The target is an S100-B-like protein (isoform X2) from salmonid fish, a member of the S100 family of EF-hand proteins. The site spans a helix, the acidic loop after it and part of the C-terminal helix, and the binder is an antibody Fv. Structures and outcomes here are all computed, so every statement about binding is a prediction with no experiment behind it.

Target sequence: MTDLESSLATIMEVFHRYAEKEGDKHKLKKSELKDLINEELPALTGQVKDQATMDSLMESLDTDGDSELDFQEFMTFVTMKSCDVYP

Starting Fv: VH: EVKLQQSGAELVKPGASVKLSCTASGFTSPFAIMHWVKQRPGQGLEWIGRIALPNLNTKYDPKFQGKATITVDMYSNIAYLRLTSLTSEDTAVYYCGRWEAFDLSFLWGAGTTVTVSS VL: DIELTQSPSSVPVTLGESVSISCRSSTSFPPDDENVKLYWFLQRPGQSPQLLIYYNTYRASGVSDRFSGSGSGTDFTLRISRVEAGDFGVYYCLQKYRTLYTFGSGTKLEIK

Computed backbone of the complex, before any changes:
Amino acid sequence: MTDLESSLATIMEVFHRYAEKEGDKHKLKKSELKDLINEELPALTGQVKDQATMDSLMESLDTDGDSELDFQEFMTFVTMKSCDVYP
Amino acid sequence: EVKLQQSGAELVKPGASVKLSCTASGFTSPFAIMHWVKQRPGQGLEWIGRIALPNLNTKYDPKFQGKATITVDMYSNIAYLRLTSLTSEDTAVYYCGRWEAFDLSFLWGAGTTVTVSS
Amino acid sequence: DIELTQSPSSVPVTLGESVSISCRSSTSFPPDDENVKLYWFLQRPGQSPQLLIYYNTYRASGVSDRFSGSGSGTDFTLRISRVEAGDFGVYYCLQKYRTLYTFGSGTKLEIK
């Protein structure tokens, strides 16, 4: 398995680990996304502590208005943030 | 800081189409929502619709379905509003607004006046 | 469709007085684990609107603490303490519900 394939598998595993904490294990709730960001992506995002920032982020990513992110929406966040930080 | 510059005034005939632009400059992020807002002379604000920049998802007020189309060029950071089948009811100032997700700020352009005159 | 009704439609105010502006939604906001997606703007004569309050209760950067938002369910209030000359204009609430946004009808604050 290549480094790229291993990295993609790890991303999938991390997403599912946080999504399955409560509720729909195929989607991240706002609280699960906050935990994921702070625990797994601190170098990319810094610490996100306040609810207003999390609500704002969800608003920009959530296409259906259900206040949860599927994997594709999560990957949009990671991709866009990575390109913003590491151009 | 982010700044929004809107295109110049438009004088158009009934039945025509017009395309307005809103250019964002400064320290923008991809985590933004671009809104378009209509204000008829002496009237209140009407939300037309928005485009969420991360995924280019658009939503419109039902009153503007089929009237308005919102697009964006992410390379140039320009949002567009296209209005079709213009009537005197479309004579208004059109504002763009930008919600910056991490700044928790809502910024406004100066507006573009569209006059539909027969 | 959501309707967002502001009252009063106009209010004359003497400088230094306090005033409250109401925004009533036809649909109740979720009360529990999310911020209410309600914004307050001021449009001064001949100007673009300016954000005052986002998510019902948070003041935008640079906005005086004379402005405060409150409310829940269907009823929301913008309070303006010690009204100053720069506070006159038209105030609008904006509500996001699900995927759509709706402006309130507007409240004009004018000199008494």

Binder residues are marked HC or LC for heavy or light chain, and unmarked residues belong to the target. Numbering is sequential along each chain. At the start, HC Phe31 lies against Leu57, Phe77, Met80 and Lys81, CDR-H3 runs along the helix near Ser56, and LC tyrosines hydrogen-bond to Glu59. Each trial is compared with the reference, the best design so far.

Trial 1, LC N35Y in CDR-L1, is computed to be unfavorable. The asparagine hydrogen-bonds to Asp55 through both backbone and side chain, whereas tyrosine rests on Gln51, Ala52 and Asp55 and bonds to the Ala52 backbone. LC Asp33 and LC Glu34 also lose their hydrogen bonds, suggesting that the ring displaces the loop.

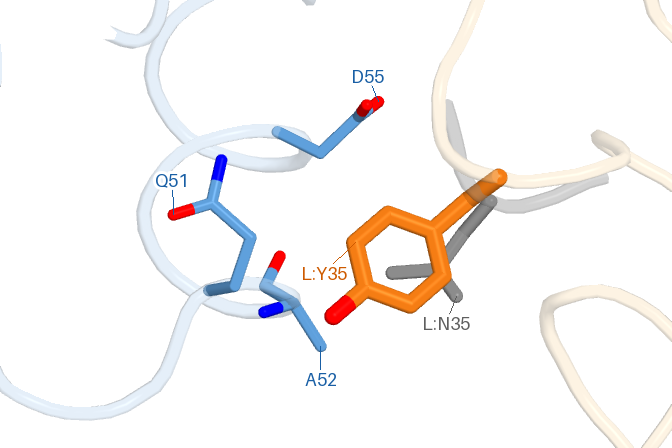
LC N35Y beside Gln51, Ala52 and Asp55, with the old side chain gray, the new one orange and target residues blue. Only one of the repeated predictions is pictured each time, with dashes for its possible hydrogen bonds; the discussion ignores those that don't recur across predictions.

Trial 2 combines HC L104V with LC Y58W and is computed to be strongly unfavorable. Both original residues, in CDR-H3 and CDR-L2, touch Ala52. Shortening one and enlarging the other may spoil that fit, but the complex cannot be modelled reliably and their effects cannot be separated.

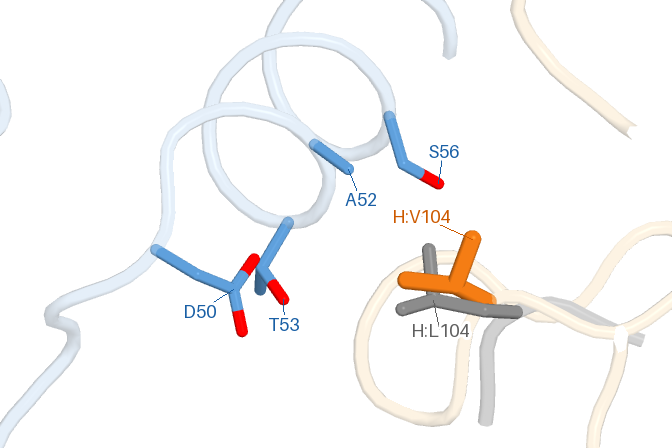
HC L104V with Asp50, Ala52, Thr53 and Ser56.

In trial 3, LC K37H with LC Y55I is computed to be highly unfavorable. The lysine lies against Asp55, while the CDR-L2 tyrosine covers Ala52, Asp55 and Ser56 and hydrogen-bonds to Glu59 and the Ser56 backbone. No dependable structure emerges, and either the lost charge or the lost phenol could be responsible.

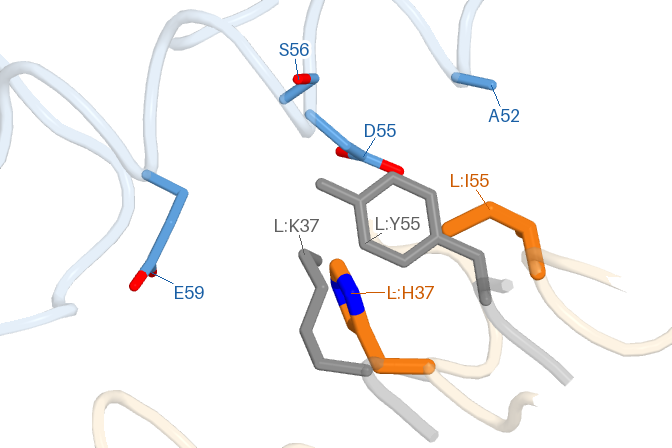
LC K37H and LC Y55I near Ala52, Asp55, Ser56 and Glu59.

HC W99Q, trial 4, is computed to be unfavorable. The CDR-H3 indole both covers Ser56 and hydrogen-bonds to it. Glutamine bonds to Glu59 instead, which apparently does not make up for the ring.

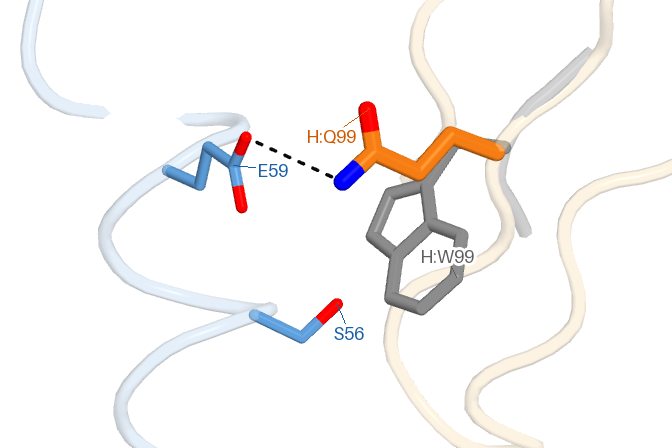
HC W99Q with Ser56 and Glu59.

Trial 5 makes HC I33Y in CDR-H1, and the mutation is computed to be strongly unfavorable. Isoleucine sits against Glu59 and Ser60, perhaps with no room for a ring, though the tyrosine's placement is too uncertain to tell.

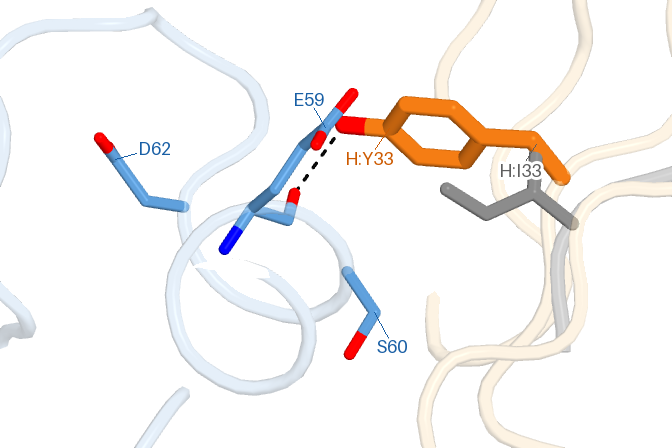
HC I33Y next to Glu59, Ser60 and Asp62.

In trial 6, HC P30L in CDR-H1 is computed to be about neutral. Proline touches Met80, and leucine extends that contact to Cys83 and Asp84 with no evident benefit. The reference is still the starting design.

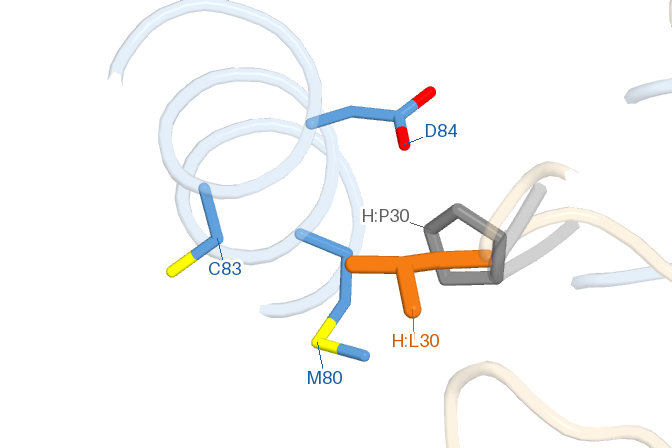
HC P30L alongside Met80, Cys83 and Asp84.

Trial 7, HC A52L in CDR-H2, is computed to be favorable. Alanine only grazes Ser60, while leucine reaches Ser60, Leu61 and Thr63, probably filling spare space where the helix ends. HC Pro54 gives up its Ser60 contact, and this design becomes the reference.

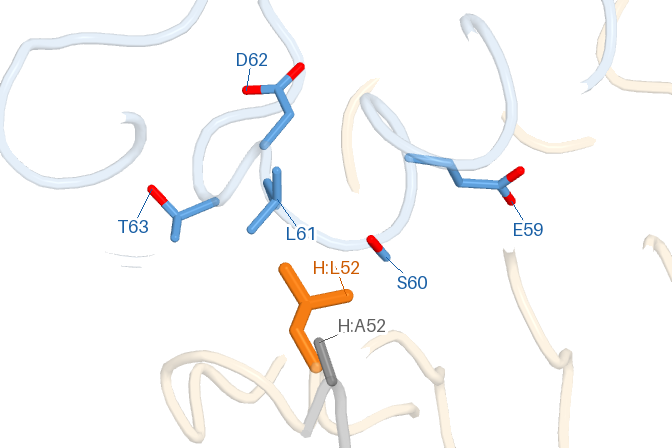
HC A52L against the stretch from Glu59 to Thr63.

HC N55Y and HC A101S, paired in trial 8, are computed to be strongly unfavorable. In CDR-H2, tyrosine trades the asparagine's bond to the Leu61 backbone for one to the Glu73 backbone, and touches Leu61, Thr63, Glu73 and Thr76. In CDR-H3, serine gains a bond to Ser60 but loses alanine's packing on Ser56. HC Phe31 also leaves Leu57 and HC Phe102 leaves Thr53, and neither mutation can be blamed alone.

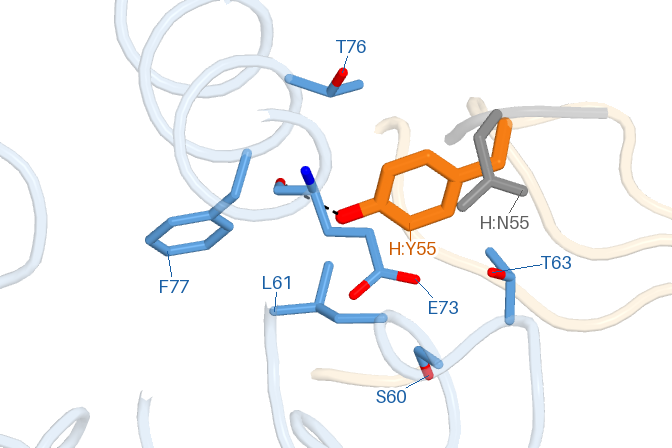
HC N55Y among Ser60, Leu61, Thr63, Glu73, Thr76 and Phe77.

Trial 9 brings HC A101T, which is computed to be favorable and is carried forward. Threonine keeps alanine's packing and backbone bond with Ser56, adds contact with Leu57 and Ser60, and hydrogen-bonds to Ser60. Having both a methyl and a hydroxyl seems to outweigh the loss of HC Phe31 and HC Phe102 contacts with Leu57.

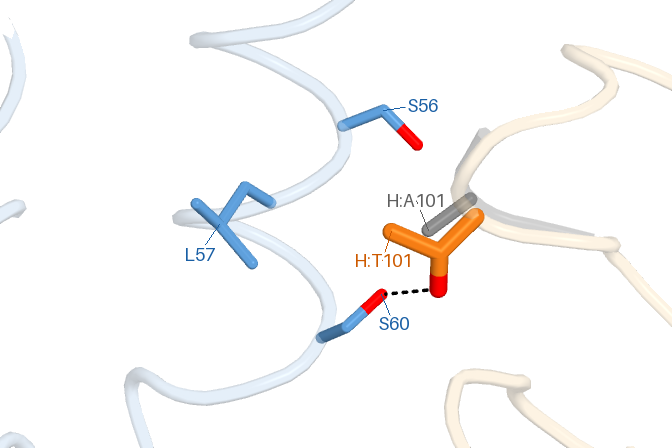
HC A101T with Ser56, Leu57 and Ser60.

LC N35T, in trial 10, is computed to make little difference and is not kept. In the present reference the asparagine has shifted and only brushes Lys30. Threonine restores a hydrogen bond and packing with Asp55, so the contacts do not explain the flat result.

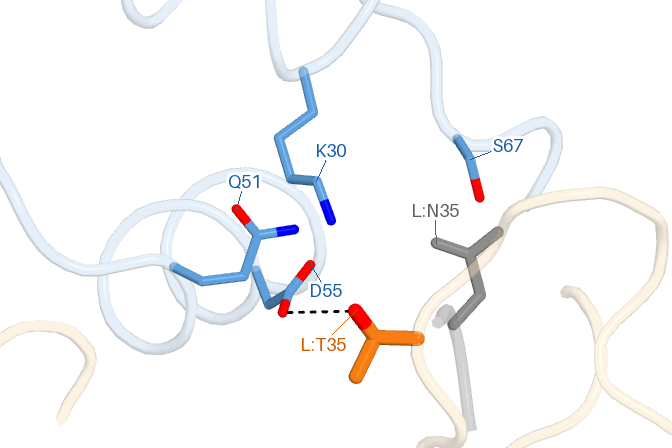
LC N35T near Lys30, Gln51, Asp55 and Ser67.

Trial 11 joins HC N55Y to HC L104G, a combination computed to be highly unfavorable. It removes the asparagine that bonds to the Leu61 backbone and the leucine that covers Ala52, and yields no trustworthy model. As before, neither position is tested alone.

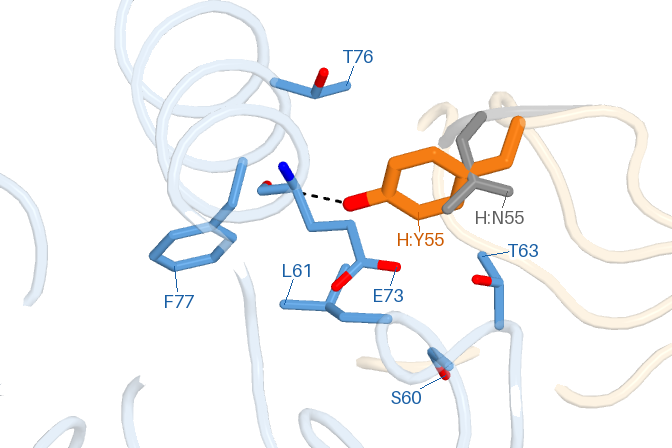
HC N55Y in the region of Ser60, Leu61, Thr63, Glu73, Thr76 and Phe77.

In trial 12, HC P30T with LC Y39K is computed to be favorable. Threonine exchanges proline's Met80 contact for backbone and side-chain hydrogen bonds to Asp84, which HC Ser29 now bonds to as well. In CDR-L1, lysine turns the tyrosine's hydrogen bond with Glu59 into a salt bridge, and elsewhere HC Phe31 regains Leu57. Both mutations suit acidic partners, but the credit cannot be divided, and both enter the reference.

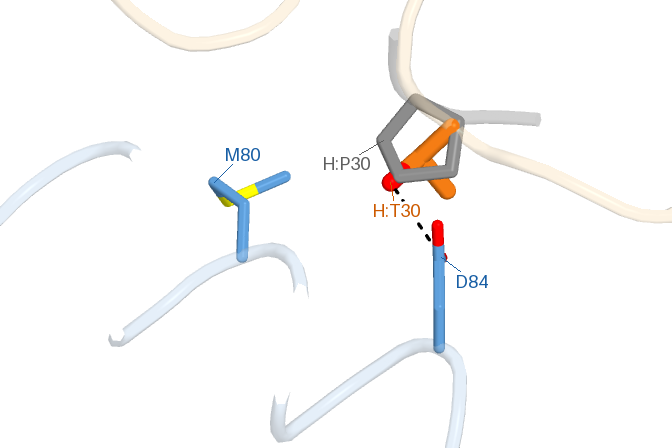
HC P30T beside Met80 and Asp84.

Trial 13, HC T101Q, is computed to be strongly unfavorable. Glutamine stays on Ser56 and Leu57 but abandons Ser60 and bonds to the Thr53 backbone. The HC Ser29 and HC Thr30 bonds to Asp84 also vanish, as though the longer side chain shifts the heavy chain.

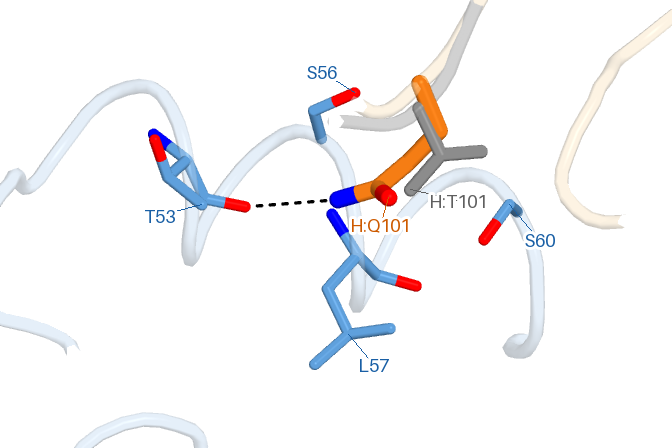
HC T101Q with Thr53, Ser56, Leu57 and Ser60.

HC T101I in trial 14 is computed to be highly unfavorable. Isoleucine touches the same residues as threonine but cannot hydrogen-bond to Ser60, and HC Phe31 loses Leu57. Since alanine is tolerated here without a hydroxyl, extra bulk probably contributes too.

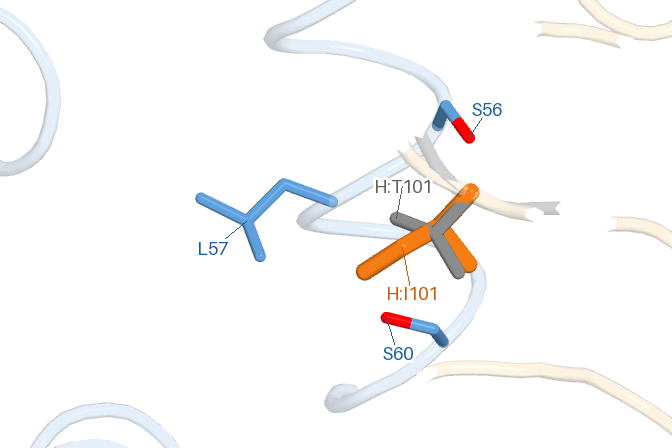
HC T101I against Ser56, Leu57 and Ser60.

For trial 15, HC I33R is computed to be strongly unfavorable. Arginine forms a salt bridge with Glu59 but drops isoleucine's contact with Ser60. Taken with the tyrosine result, this suggests a position that needs a compact side chain more than a charge.

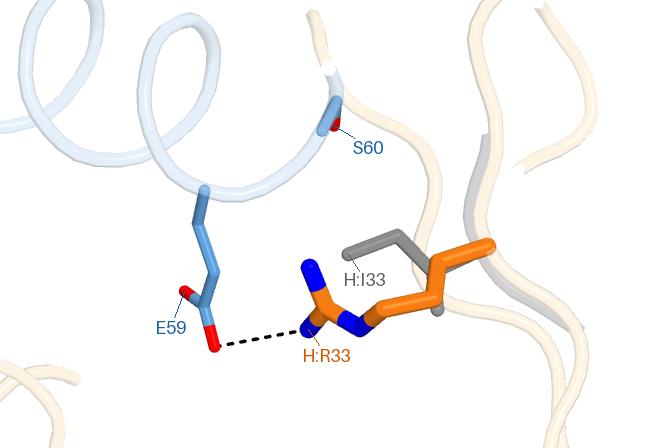
HC I33R with Glu59 and Ser60.

Trial 16, HC W99E, is computed to be severely unfavorable. The indole's contacts with Ser56 go, a carboxylate lands close to Glu59, and the CDR-H1 bonds to Asp84 are lost. Charge repulsion likely compounds the loss of the ring already seen with glutamine.

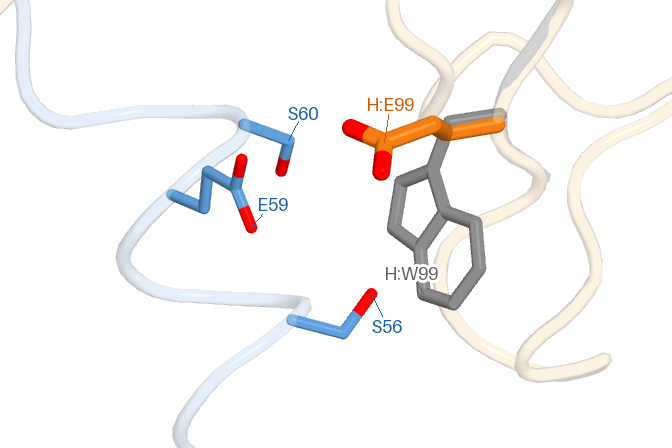
HC W99E near Ser56, Glu59 and Ser60.

In trial 17, HC L52I is computed to be unfavorable. Leucine now touches Ser60 and Thr63, whereas isoleucine keeps only Thr63. HC Phe31 moves from Leu57 to Leu61, and HC Pro54 from Leu61 to Thr76 and Met80. Branching closer to the backbone seems to fit this space less well.

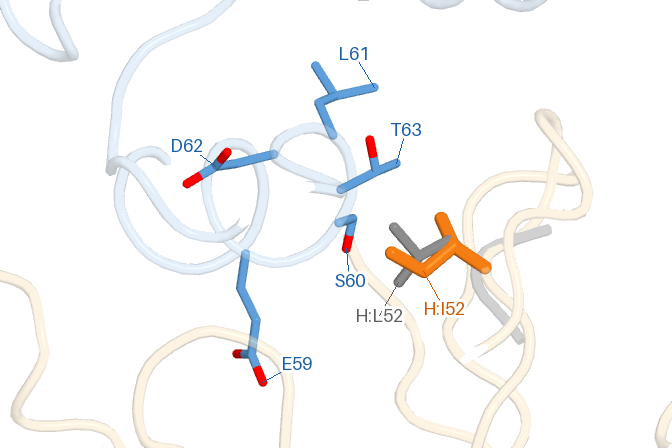
HC L52I along the stretch from Glu59 to Thr63.

The best design is the one from trial 12, carrying HC P30T, HC A52L, HC A101T and LC Y39K. It is predicted to bind far better than the starting Fv, with a confidently modelled interface.

Final Fv: VH: EVKLQQSGAELVKPGASVKLSCTASGFTSTFAIMHWVKQRPGQGLEWIGRILLPNLNTKYDPKFQGKATITVDMYSNIAYLRLTSLTSEDTAVYYCGRWETFDLSFLWGAGTTVTVSS VL: DIELTQSPSSVPVTLGESVSISCRSSTSFPPDDENVKLKWFLQRPGQSPQLLIYYNTYRASGVSDRFSGSGSGTDFTLRISRVEAGDFGVYYCLQKYRTLYTFGSGTKLEIK

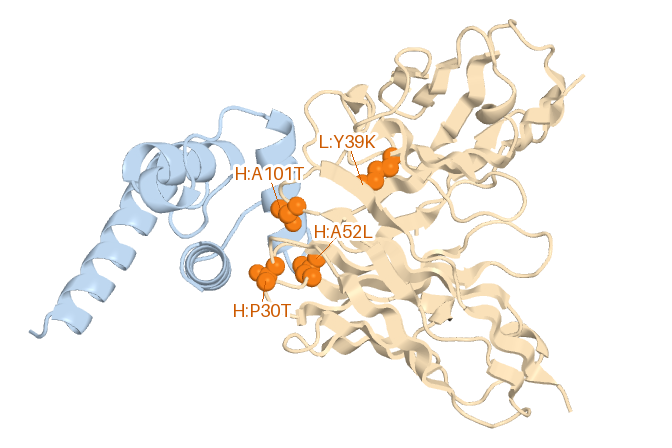
The whole final complex, with the target pale blue, the binder pale orange and side chains that differ from the start as orange spheres.

The predictions favor a close fit around Ser56, Glu59 and Ser60: tryptophan at HC 99, a small hydroxyl-bearing threonine at HC 101, compact isoleucine at HC 33 and leucine at HC 52. They also favor hydrogen-bond donors facing Asp84 from HC 29 and HC 30, and a lysine at LC 39 meeting Glu59, though the HC 30 and LC 39 mutations are supported only as a pair. HC Phe31 covers the hydrophobic patch in the best model but is never varied. HC Asn55, HC Leu104, LC Lys37, LC Tyr55 and LC Tyr58 look worth keeping, on evidence from double mutations only.

The same predictions argue against large side chains at HC 33, HC 101 and LC 35, against replacing the HC 99 ring, and against negative charge near Glu59. A new hydrogen bond or salt bridge is not expected to help much when it costs the snug packing already there.